The target, a TPM domain-containing protein from unclassified Candidatus Omnitrophota, or possibly one domain of it: MKIVRSSEPVLFFSKKEKEKILHAIEAAEGKTSGEIRVHLERKVKDDIMAHAKEVFERMGMAKTERRNGVLIFMGVKSKRFVVIGDQGIHEQVPAGFWDEVVSEMTSCFRRDEFAEGLSRGILKIGEQLAQIFPHEVGDVNELSDGISYS

The starting binder, a nanobody: QVQLVESGGGSVQAGGSLRLSCAASGSTLSSYSVGWFRQAPGKEREGVAALYGSSGSTYYANSVKGRFTVSLDNAKNTVYLQMNSLKPEDTALYYCAAFKYYSDGRYIAVANEYWGQGTQVTVSA

Here is the predicted structure of the unmutated complex.
């Protein structure tokens, strides 16, 4: 039997699932100076790019020096998602990288394995970011809550 | 708005071939990446093949490399998955999904906006 899920963003994932996602963010960010965040809302607005960009900028993610932030933005009611990356990343990733991330997440989401899908996507992003923006001695070692809600 | 409809599934004996179709209406698939996925009962779903719109390149899972081929027919707005030398372990529900890119000069975003409902493939020994 599949898990019955709330349409409220803060209630969509169980505590264990939130911990799984946060551990993936921590593991990925431990290897890179890039920032990876997950944002959950009830719905994604019709203009997906405008909505994702608004959230990205509202979260302060546009302020990194190297423009190396990635946001995974999910509407929990529609179960739609978008992965948005800043300029410093998308200029350096190999062709097809973003498709691979989204394909991996989609595979899991169709099985209702949303936390697993987010975790695999985060780790794949982290592996690529580690090659482009490796973690350096003296980088910030404190990680805030990597999941936000609106 | 894009709608995706899979077809071409069915039953076949091991060693046979099938061609799956993912037909789109509402927009051209040439501006999208299209991925094929499958899931057998009791197994994890896997990505099988993809045609990446950003580069035109293809991907194949190791389990199907050399046997499956993905292609796009622009005139019919349809992506195909040609499956040759089928094995019983290829039995699964097969889906397609389309991914769209957005860019504004600073940001790139990729959304999984569209998916099909799936078509069953059954391969008997």
């Amino acid at each position: 039997m599949k898990i019955v899920r709330s349409s409220e963003p803060v209630l969509f994932f169980s505590k264990k699932e939130k911990e799984k996602i946060l551990h993936a963010i921590e593991a990925a960010e431990g290897k890179t100076s890039g920032e990876i965040r997950v944002h959950l809302e009830r719905k994604v607005k019709d203009d997906i790019m405008a909505h994702a960009k608004e959230v990205f900028e509202r979260m302060g993610m546009a302020k990194t020096e190297r423009r190396n932030g990635v946001l995974i933005f999910m509407g929990v009611k529609s179960k739609r998602f978008v992965v948005i990356g800043d300029q410093g990343i998308h200029e350096q990733v190999p062709a097809g990288f973003w498709d691979e991330v989204v394909s991996e997440m989609t595979s899991c989401f169709r099985r209702d394995e949303f936390a697993e899908g987010l975790s695999r996507g985060i780790l794949k992003i982290g592996e690529q970011l580690a090659q482009i923006f490796p973690h350096e001695v003296g980088d910030v070692n404190e990680l805030s809550d990597g999941i936000s809600y609106s | 708005q894009v709608q995706l409809v899979e077809s071409g599934g069915g039953s076949v004996q091991a060693g046979g071939s099938l061609r799956l179709s993912c037909a789109a209406s509402g927009s051209t698939l040439s501006s999208y990446s299209v991925g094929w996925f499958r899931q057998a009962p009791g197994k994890e779903r896997e990505g099988v093949a993809a045609l990446y719109g950003s580069s035109g390149s293809t991907y194949y899972a190791n389990s199907v490399k050399g046997r499956f081929t993905v292609s796009l027919d622009n005139a019919k707005n349809t992506v195909y998955l040609q499956m040759n030398s089928l094995k019983p372990e290829d039995t699964a529900l097969y889906y397609c999904a389309a991914f769209k890119y957005y860019s504004d000069g600073r940001y790139i975003a990729v959304a999984n906006e569209y998916w099909g409902q799936g078509t069953q493939v059954t391969v008997s020994a």

The site centres on a target strand running from Arg80 to Asp86. Helices flank it, offering Met49, Lys53, Phe56 and Glu57 on one side and His90, Trp98, Asp99 and Val102 on the other. The binder lays its CDR3 loop along this strand, with Ile108, Val110 and Asn112 making backbone hydrogen bonds to the target's Gly85, Val83 and Phe81, respectively. Numbering runs sequentially along each chain, not by an antibody scheme.

All the structures and binding effects here come from computation, not measurement. Every mutation is in the binder, and each mutant is built from and compared with the reference, the best design so far.

After Tyr101Asp, Tyr107Phe and Asn112Trp in CDR3, how well does this binder bind? Far less well, the prediction says, and no reliable pose emerges. In the reference, Tyr101 hydrogen-bonds to the target's Asp99, Tyr107 to its Glu57, and Asn112 lies against its Phe81. Aspartate could repel Asp99, phenylalanine lacks the bonding hydroxyl, and tryptophan adds bulk, but we cannot separate these effects.

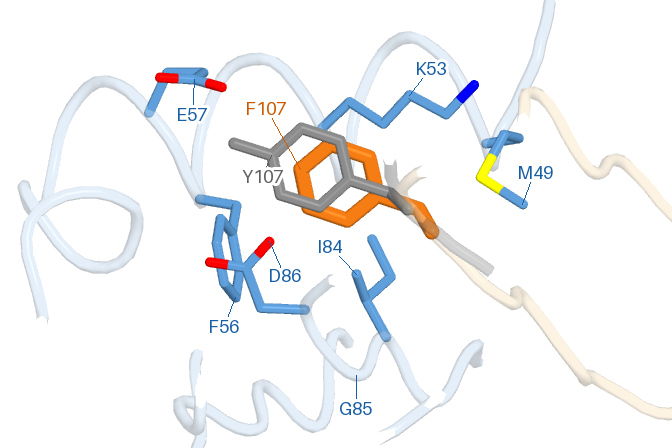
Tyr107Phe, with the old side chain gray, the new one orange and target residues, including Lys53, Phe56 and Glu57, blue. The close-ups each come from a single predicted structure, whose polar contacts are dashed; the description keeps to bonds found in a majority of the models.

Would Val110Leu alone compromise the binder's hold on the target? Yes, the predicted hold weakens. Leucine keeps valine's backbone bond to the target's Val83 and its packing on Trp98 and Val102, and also reaches Asp99. Elsewhere, the binder's Asp104 loses touch with the target's Met49. Perhaps the longer side chain unsettles the loop in this setting.

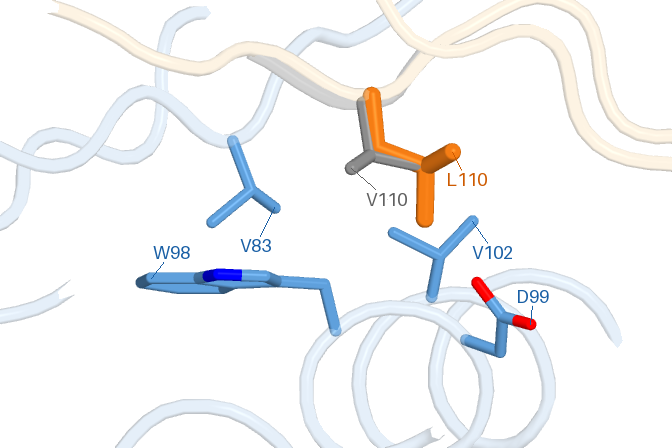
Val110Leu beside the target's Val83, Trp98, Asp99 and Val102.

Will Val110Ile let the binder engage the target more strongly? No, about as strongly, by prediction, so the reference stays. Isoleucine reproduces valine's contacts with the target's Val83, Trp98 and Val102. Both side chains branch close to the backbone, which suits a strand and may explain the easy exchange.

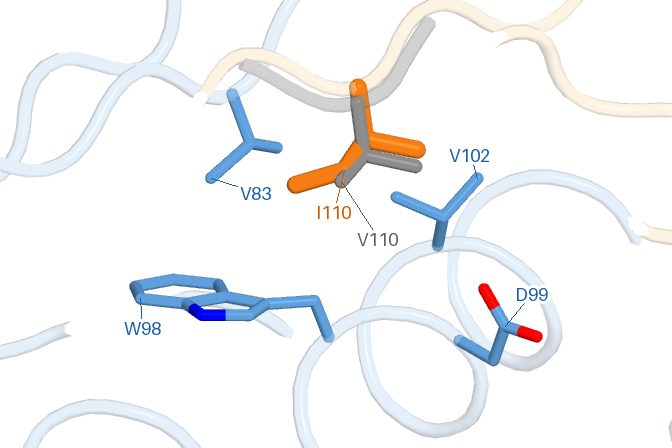
Val110Ile beside the target's Val83, Trp98, Asp99 and Val102.

How does the binder fare after Tyr52Phe and Ser54Thr in CDR2, with Arg106Asp in CDR3? Predicted binding is far poorer, with no dependable pose. Tyr52 rests on the target's Asp99 in the reference, while Ser54 has no lasting partner. Arg106 forms a salt bridge with the target's Asp86 and hydrogen-bonds to its Ala62 backbone. Putting an acid there is a plausible culprit, though untested alone.

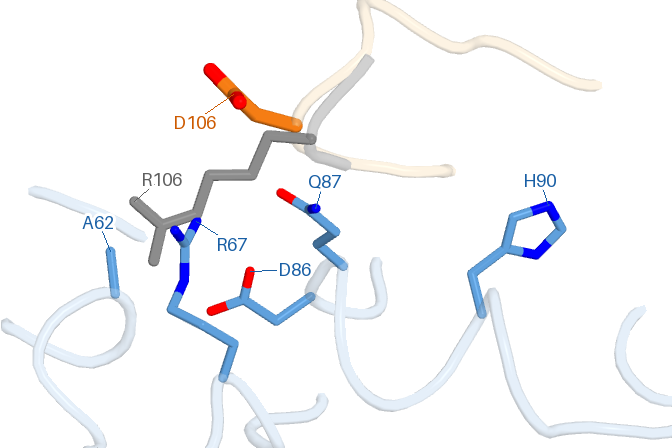
Arg106Asp near the target's Ala62, Arg67, Asp86 and Gln87.

Would Ser54Asn loosen the hold? Unlikely; the modelled hold stays about the same, and we keep the reference. Neither serine nor asparagine makes steady contact with the target from this CDR2 position, so the swap has little to act on.

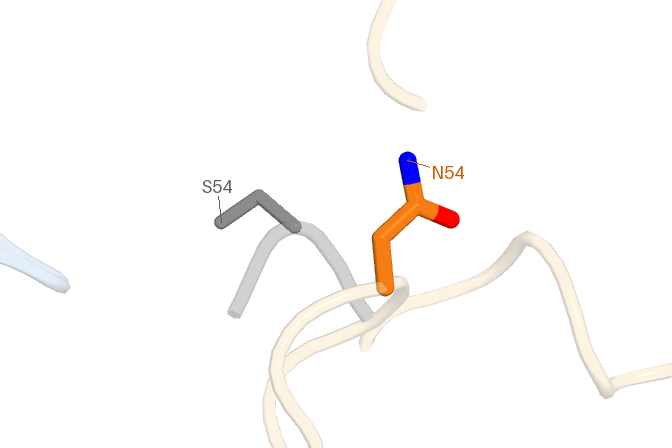
Ser54Asn, with the old binder laid onto the new pose and no target residue near enough to draw.

Will Phe99Leu, Val110Leu and Ala111Ser together strengthen engagement? Yes, the prediction is stronger, and this mutant becomes the reference. At binder position 99, leucine keeps the target's Val102 and trades Ser103 for Asp99. Leu110 touches the same residues as when tried alone, and Asp104 again leaves the target's Met49. Ser111 only grazes the target, where alanine packed on Val82. Since Val110Leu alone was unfavorable, its neighbors evidently matter; perhaps the smaller residue at 99 makes room for it.

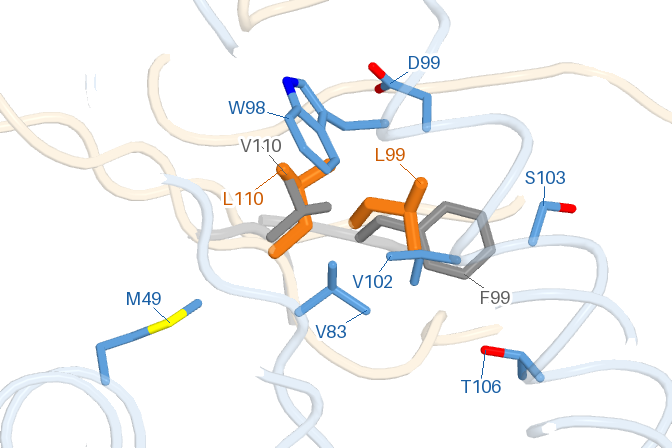
Val110Leu and Phe99Leu among the target's Trp98, Asp99, Val102 and Ser103.

After Ser31Thr in CDR1, plus Tyr101Gln and Asn112Asp, how well does the binder bind? Far worse, as computed, and it cannot be placed with confidence. Neither Ser31 nor Tyr101 steadily touches the target in this reference, whereas Asn112 packs on the target's Phe81 and hydrogen-bonds to its backbone. Aspartate lacks asparagine's side-chain hydrogen donor, but that mutation is not isolated here.

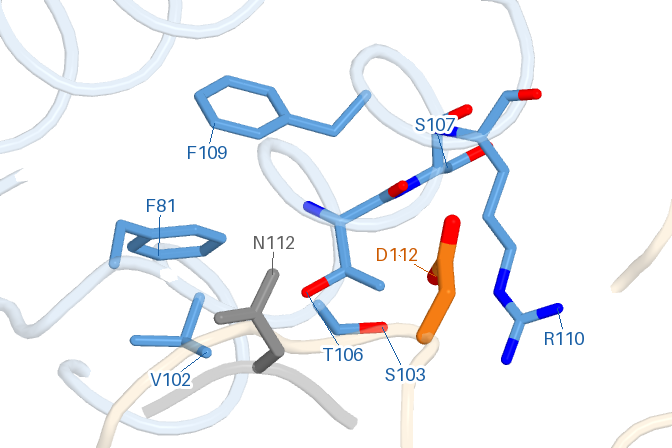
Asn112Asp near the target's Phe81, Thr106 and Phe109, with the mutant laid onto the earlier pose.

Would Lys100Gly, Tyr101Gln and Asn112Asp compromise the hold? Yes, severely in the prediction, again without a trustworthy pose. Glycine removes the side chain that Lys100 rests on the target's Met49, and makes the loop more flexible. This mutant shares Tyr101Gln and Asn112Asp with the previous one, so that pair may be poorly tolerated in this reference.

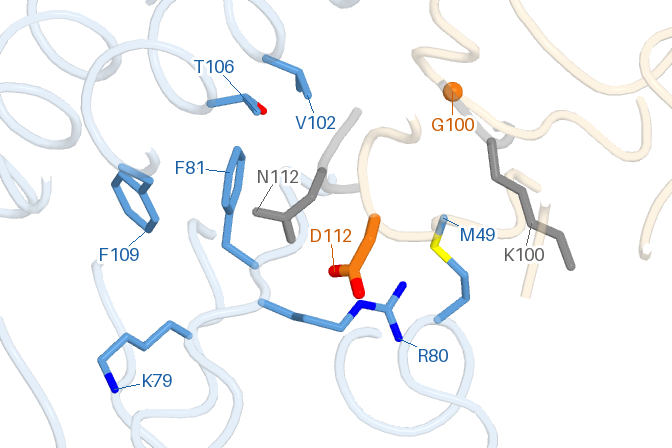
Asn112Asp and Lys100Gly near the target's Met49, Arg80 and Phe81, with the mutant laid onto the earlier pose.

Will Lys100Gly, Asn112Asp and Glu113Pro let the binder engage more strongly? Yes, it is expected to, and all three are carried into the reference. The pose shifts, and Asp112 leaves the target's Phe81 for a salt bridge with Arg80. The binder's Ser54 and Tyr102 reach the target's His90, and Tyr101 reaches Met49. In exchange, the binder's Ser33 and Tyr52 release Asp99, and its Leu99 releases Val102.

Neither Gly100 nor Pro113 holds steady contact, so they may act through loop shape. The strand pairing also slides by one residue, with the binder's Ala109 now bonding to Val83 and Ser111 to Phe81.

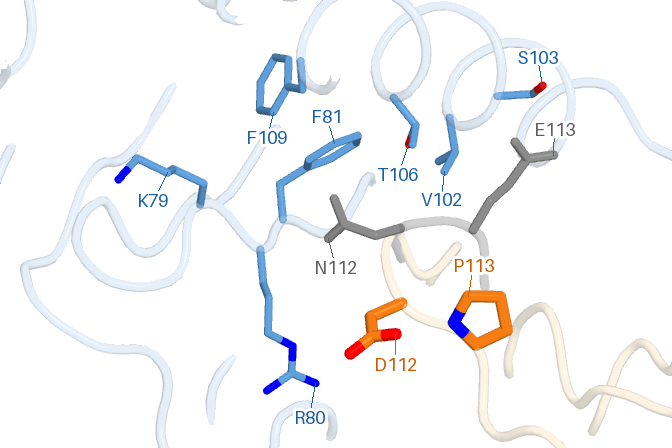
Asn112Asp and Glu113Pro near the target's Lys79, Arg80 and Phe81.

After Ser57Arg in CDR2, with Gly100Lys and Pro113Gly, how good is binding? It is predicted to fall steeply. Arg57, like serine, merely brushes the target's Ala95, and Gly113 has no steady partner. Lys100 returns to the target's Met49, and the pose shifts, recovering the older Asp99 and Val102 contacts while losing the newer ones at His90. This supports the inference that binder positions 100 and 113, singly or together, set the pose.

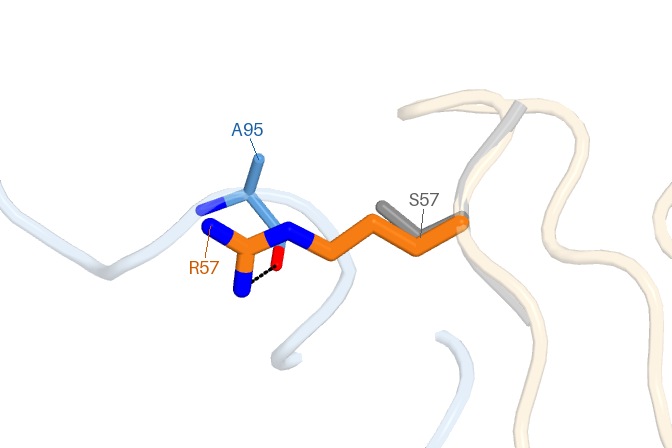
Ser57Arg beside the target's Ala95, with the old binder laid onto the new pose.

Would Tyr52Ser, Asp104Gln and Arg106Tyr weaken the hold? Yes, the computed hold is weaker. Ser52 gives up tyrosine's packing on the target's Ala95 and Gly96, although the binder's Tyr59 picks up Ala95. Gln104 turns a salt bridge with the target's Lys53 into a hydrogen bond. Tyr106 packs broadly and hydrogen-bonds to the target's Glu57, but forfeits arginine's salt bridges with Glu57 and Asp86. The backbone bond from Ser111 to the target's Phe81 also goes. Extra packing apparently cannot repay these losses.

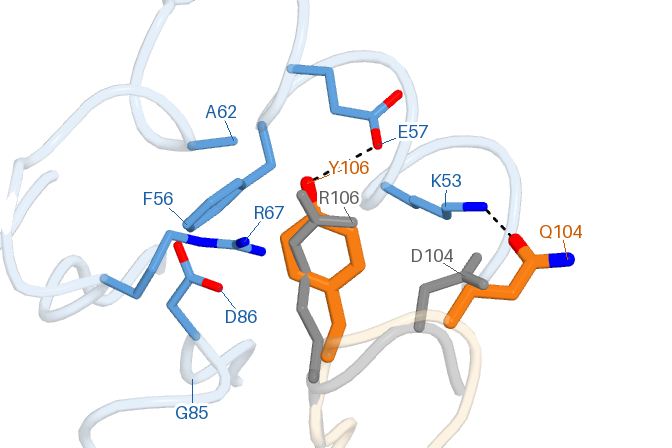
Arg106Tyr and Asp104Gln facing the target's Lys53, Phe56, Glu57 and Asp86.

Will Ser57Tyr, Asp104Glu and Ala109Trp make engagement stronger? No, far weaker by prediction, with no convincing pose. Ser57 is peripheral, and glutamate preserves the charge that pairs with the target's Lys53. Ala109, however, sits in the paired strand against the target's Trp98, where a large ring may not fit. It is the natural suspect, though all three changed together.

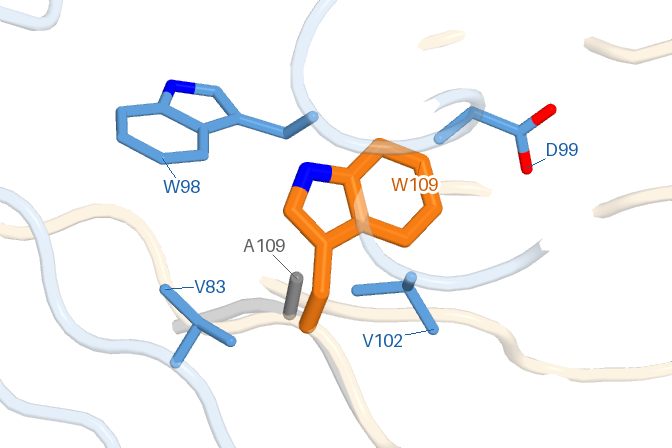
Ala109Trp beside the target's Val83, Trp98, Asp99 and Val102.

After Tyr101Gln alone, how well does the binder bind? Better, in the model, and this mutant becomes the reference. Glutamine packs on the target's Met49 just as tyrosine does, so the contacts do not explain the gain. Notice that this mutation appeared in two earlier mutants that fared badly: a combination's outcome is no verdict on each member.

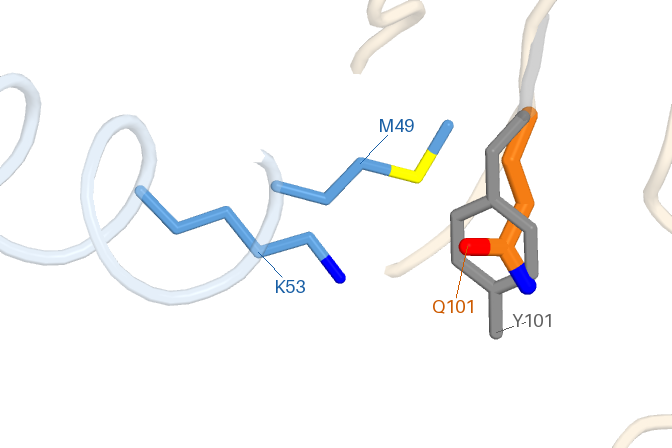
Tyr101Gln next to the target's Met49 and Lys53.

Would Tyr32Glu in CDR1 compromise the hold? Yes, the predicted loss is large. Tyr32 only skims the target's Met49, and glutamate has no steady contact, yet the pose shifts. The binder's Tyr52 leaves the target's Ala95 and Gly96, and Gln101 leaves Met49, while Tyr102 reaches Met49 and Arg106 reaches Arg67 and Gln87. The aromatic ring may be supporting the binder's own loops.

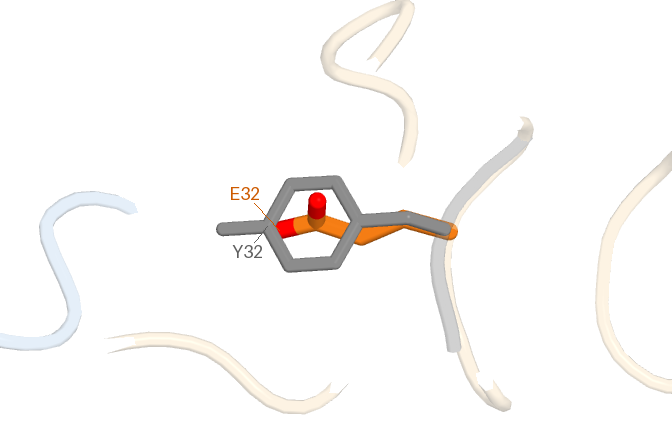
Tyr32Glu, with the old binder laid onto the new pose and no target residue within drawing range.

Will restoring three starting residues, through Gln101Tyr, Leu110Val and Ser111Ala, strengthen engagement? No, it is expected to be much weaker. Positions 101 and 110 still touch the target's Met49, but alanine lacks the hydroxyl that presumably gives Ser111 its extra bond to the target's Phe81 backbone. Along the loop, Tyr107, Ala109 and Asp112 lose their respective hydrogen bond to the target's Asp99, packing on Trp98 and packing on Arg80. Gains elsewhere, including a bond from Tyr52 to Asp99, seem not to compensate.

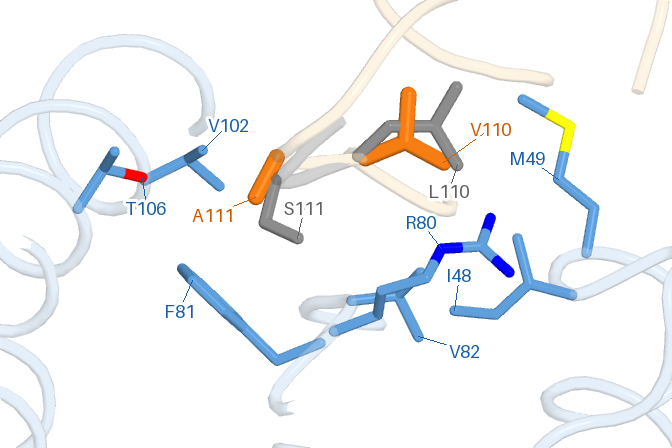
Ser111Ala and Leu110Val near the target's Met49, Phe81 and Val82.

After Tyr107Met, Leu110Glu and Ser111Pro, how well does the binder bind? Far less well, by computation, and no credible pose is found. Methionine cannot replace the ring and hydroxyl that Tyr107 presents to the target's His90, Trp98 and Asp99. Glutamate puts a charge where leucine meets the target's Met49, and proline lacks the backbone hydrogen for pairing with its Phe81. Any of these could be responsible.

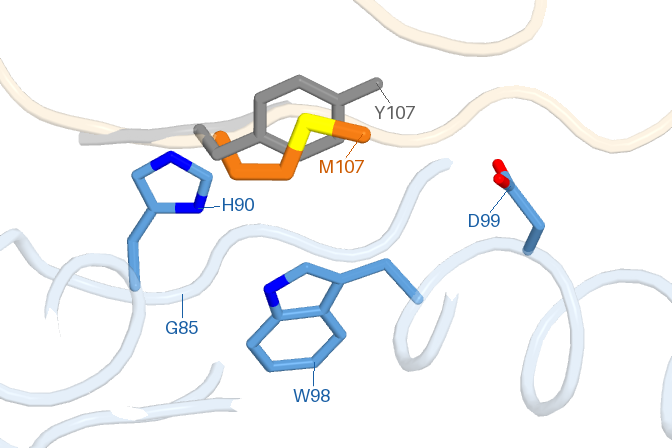
Tyr107Met beside the target's Gly85, His90, Trp98 and Asp99.

The best design overall is the reference reached with Tyr101Gln. It carries Phe99Leu, Lys100Gly, Tyr101Gln, Val110Leu, Ala111Ser, Asn112Asp and Glu113Pro, all in CDR3, and is predicted to bind far better than the start, with a confidently modelled interface.

Its sequence: QVQLVESGGGSVQAGGSLRLSCAASGSTLSSYSVGWFRQAPGKEREGVAALYGSSGSTYYANSVKGRFTVSLDNAKNTVYLQMNSLKPEDTALYYCAALGQYSDGRYIALSDPYWGQGTQVTVSA

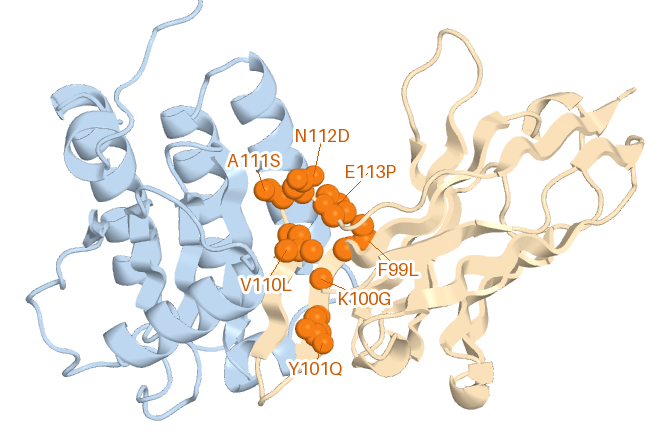
The final complex, with the target pale blue, the binder pale orange and side chains that differ from the start as orange spheres.

So what does this target want? The predictions favor a CDR3 that extends its strand, with binder positions 107, 109 and 111 pairing with the target's Gly85, Val83 and Phe81. They favor tyrosine at 107 against His90, Trp98 and Asp99, a small residue at 109, and serine at 111. Hydrophobic Ile108 and Leu110 cover the target's Met49, with Gln101 alongside. Complementary charges surround this core: the binder's Asp104, Arg106 and Asp112 meet the target's Lys53, Glu57 and Arg80.

The predictions also favor keeping the binder's Gly100, Pro113 and Tyr32, apparently for loop shape, and Tyr52 against the target's Ala95 and Gly96. They argue against an acid at binder position 32 and, on the weaker evidence of combined mutations, against bulk at 109, charge at 110, proline at 111, and removing or reversing the charges at 104 and 106.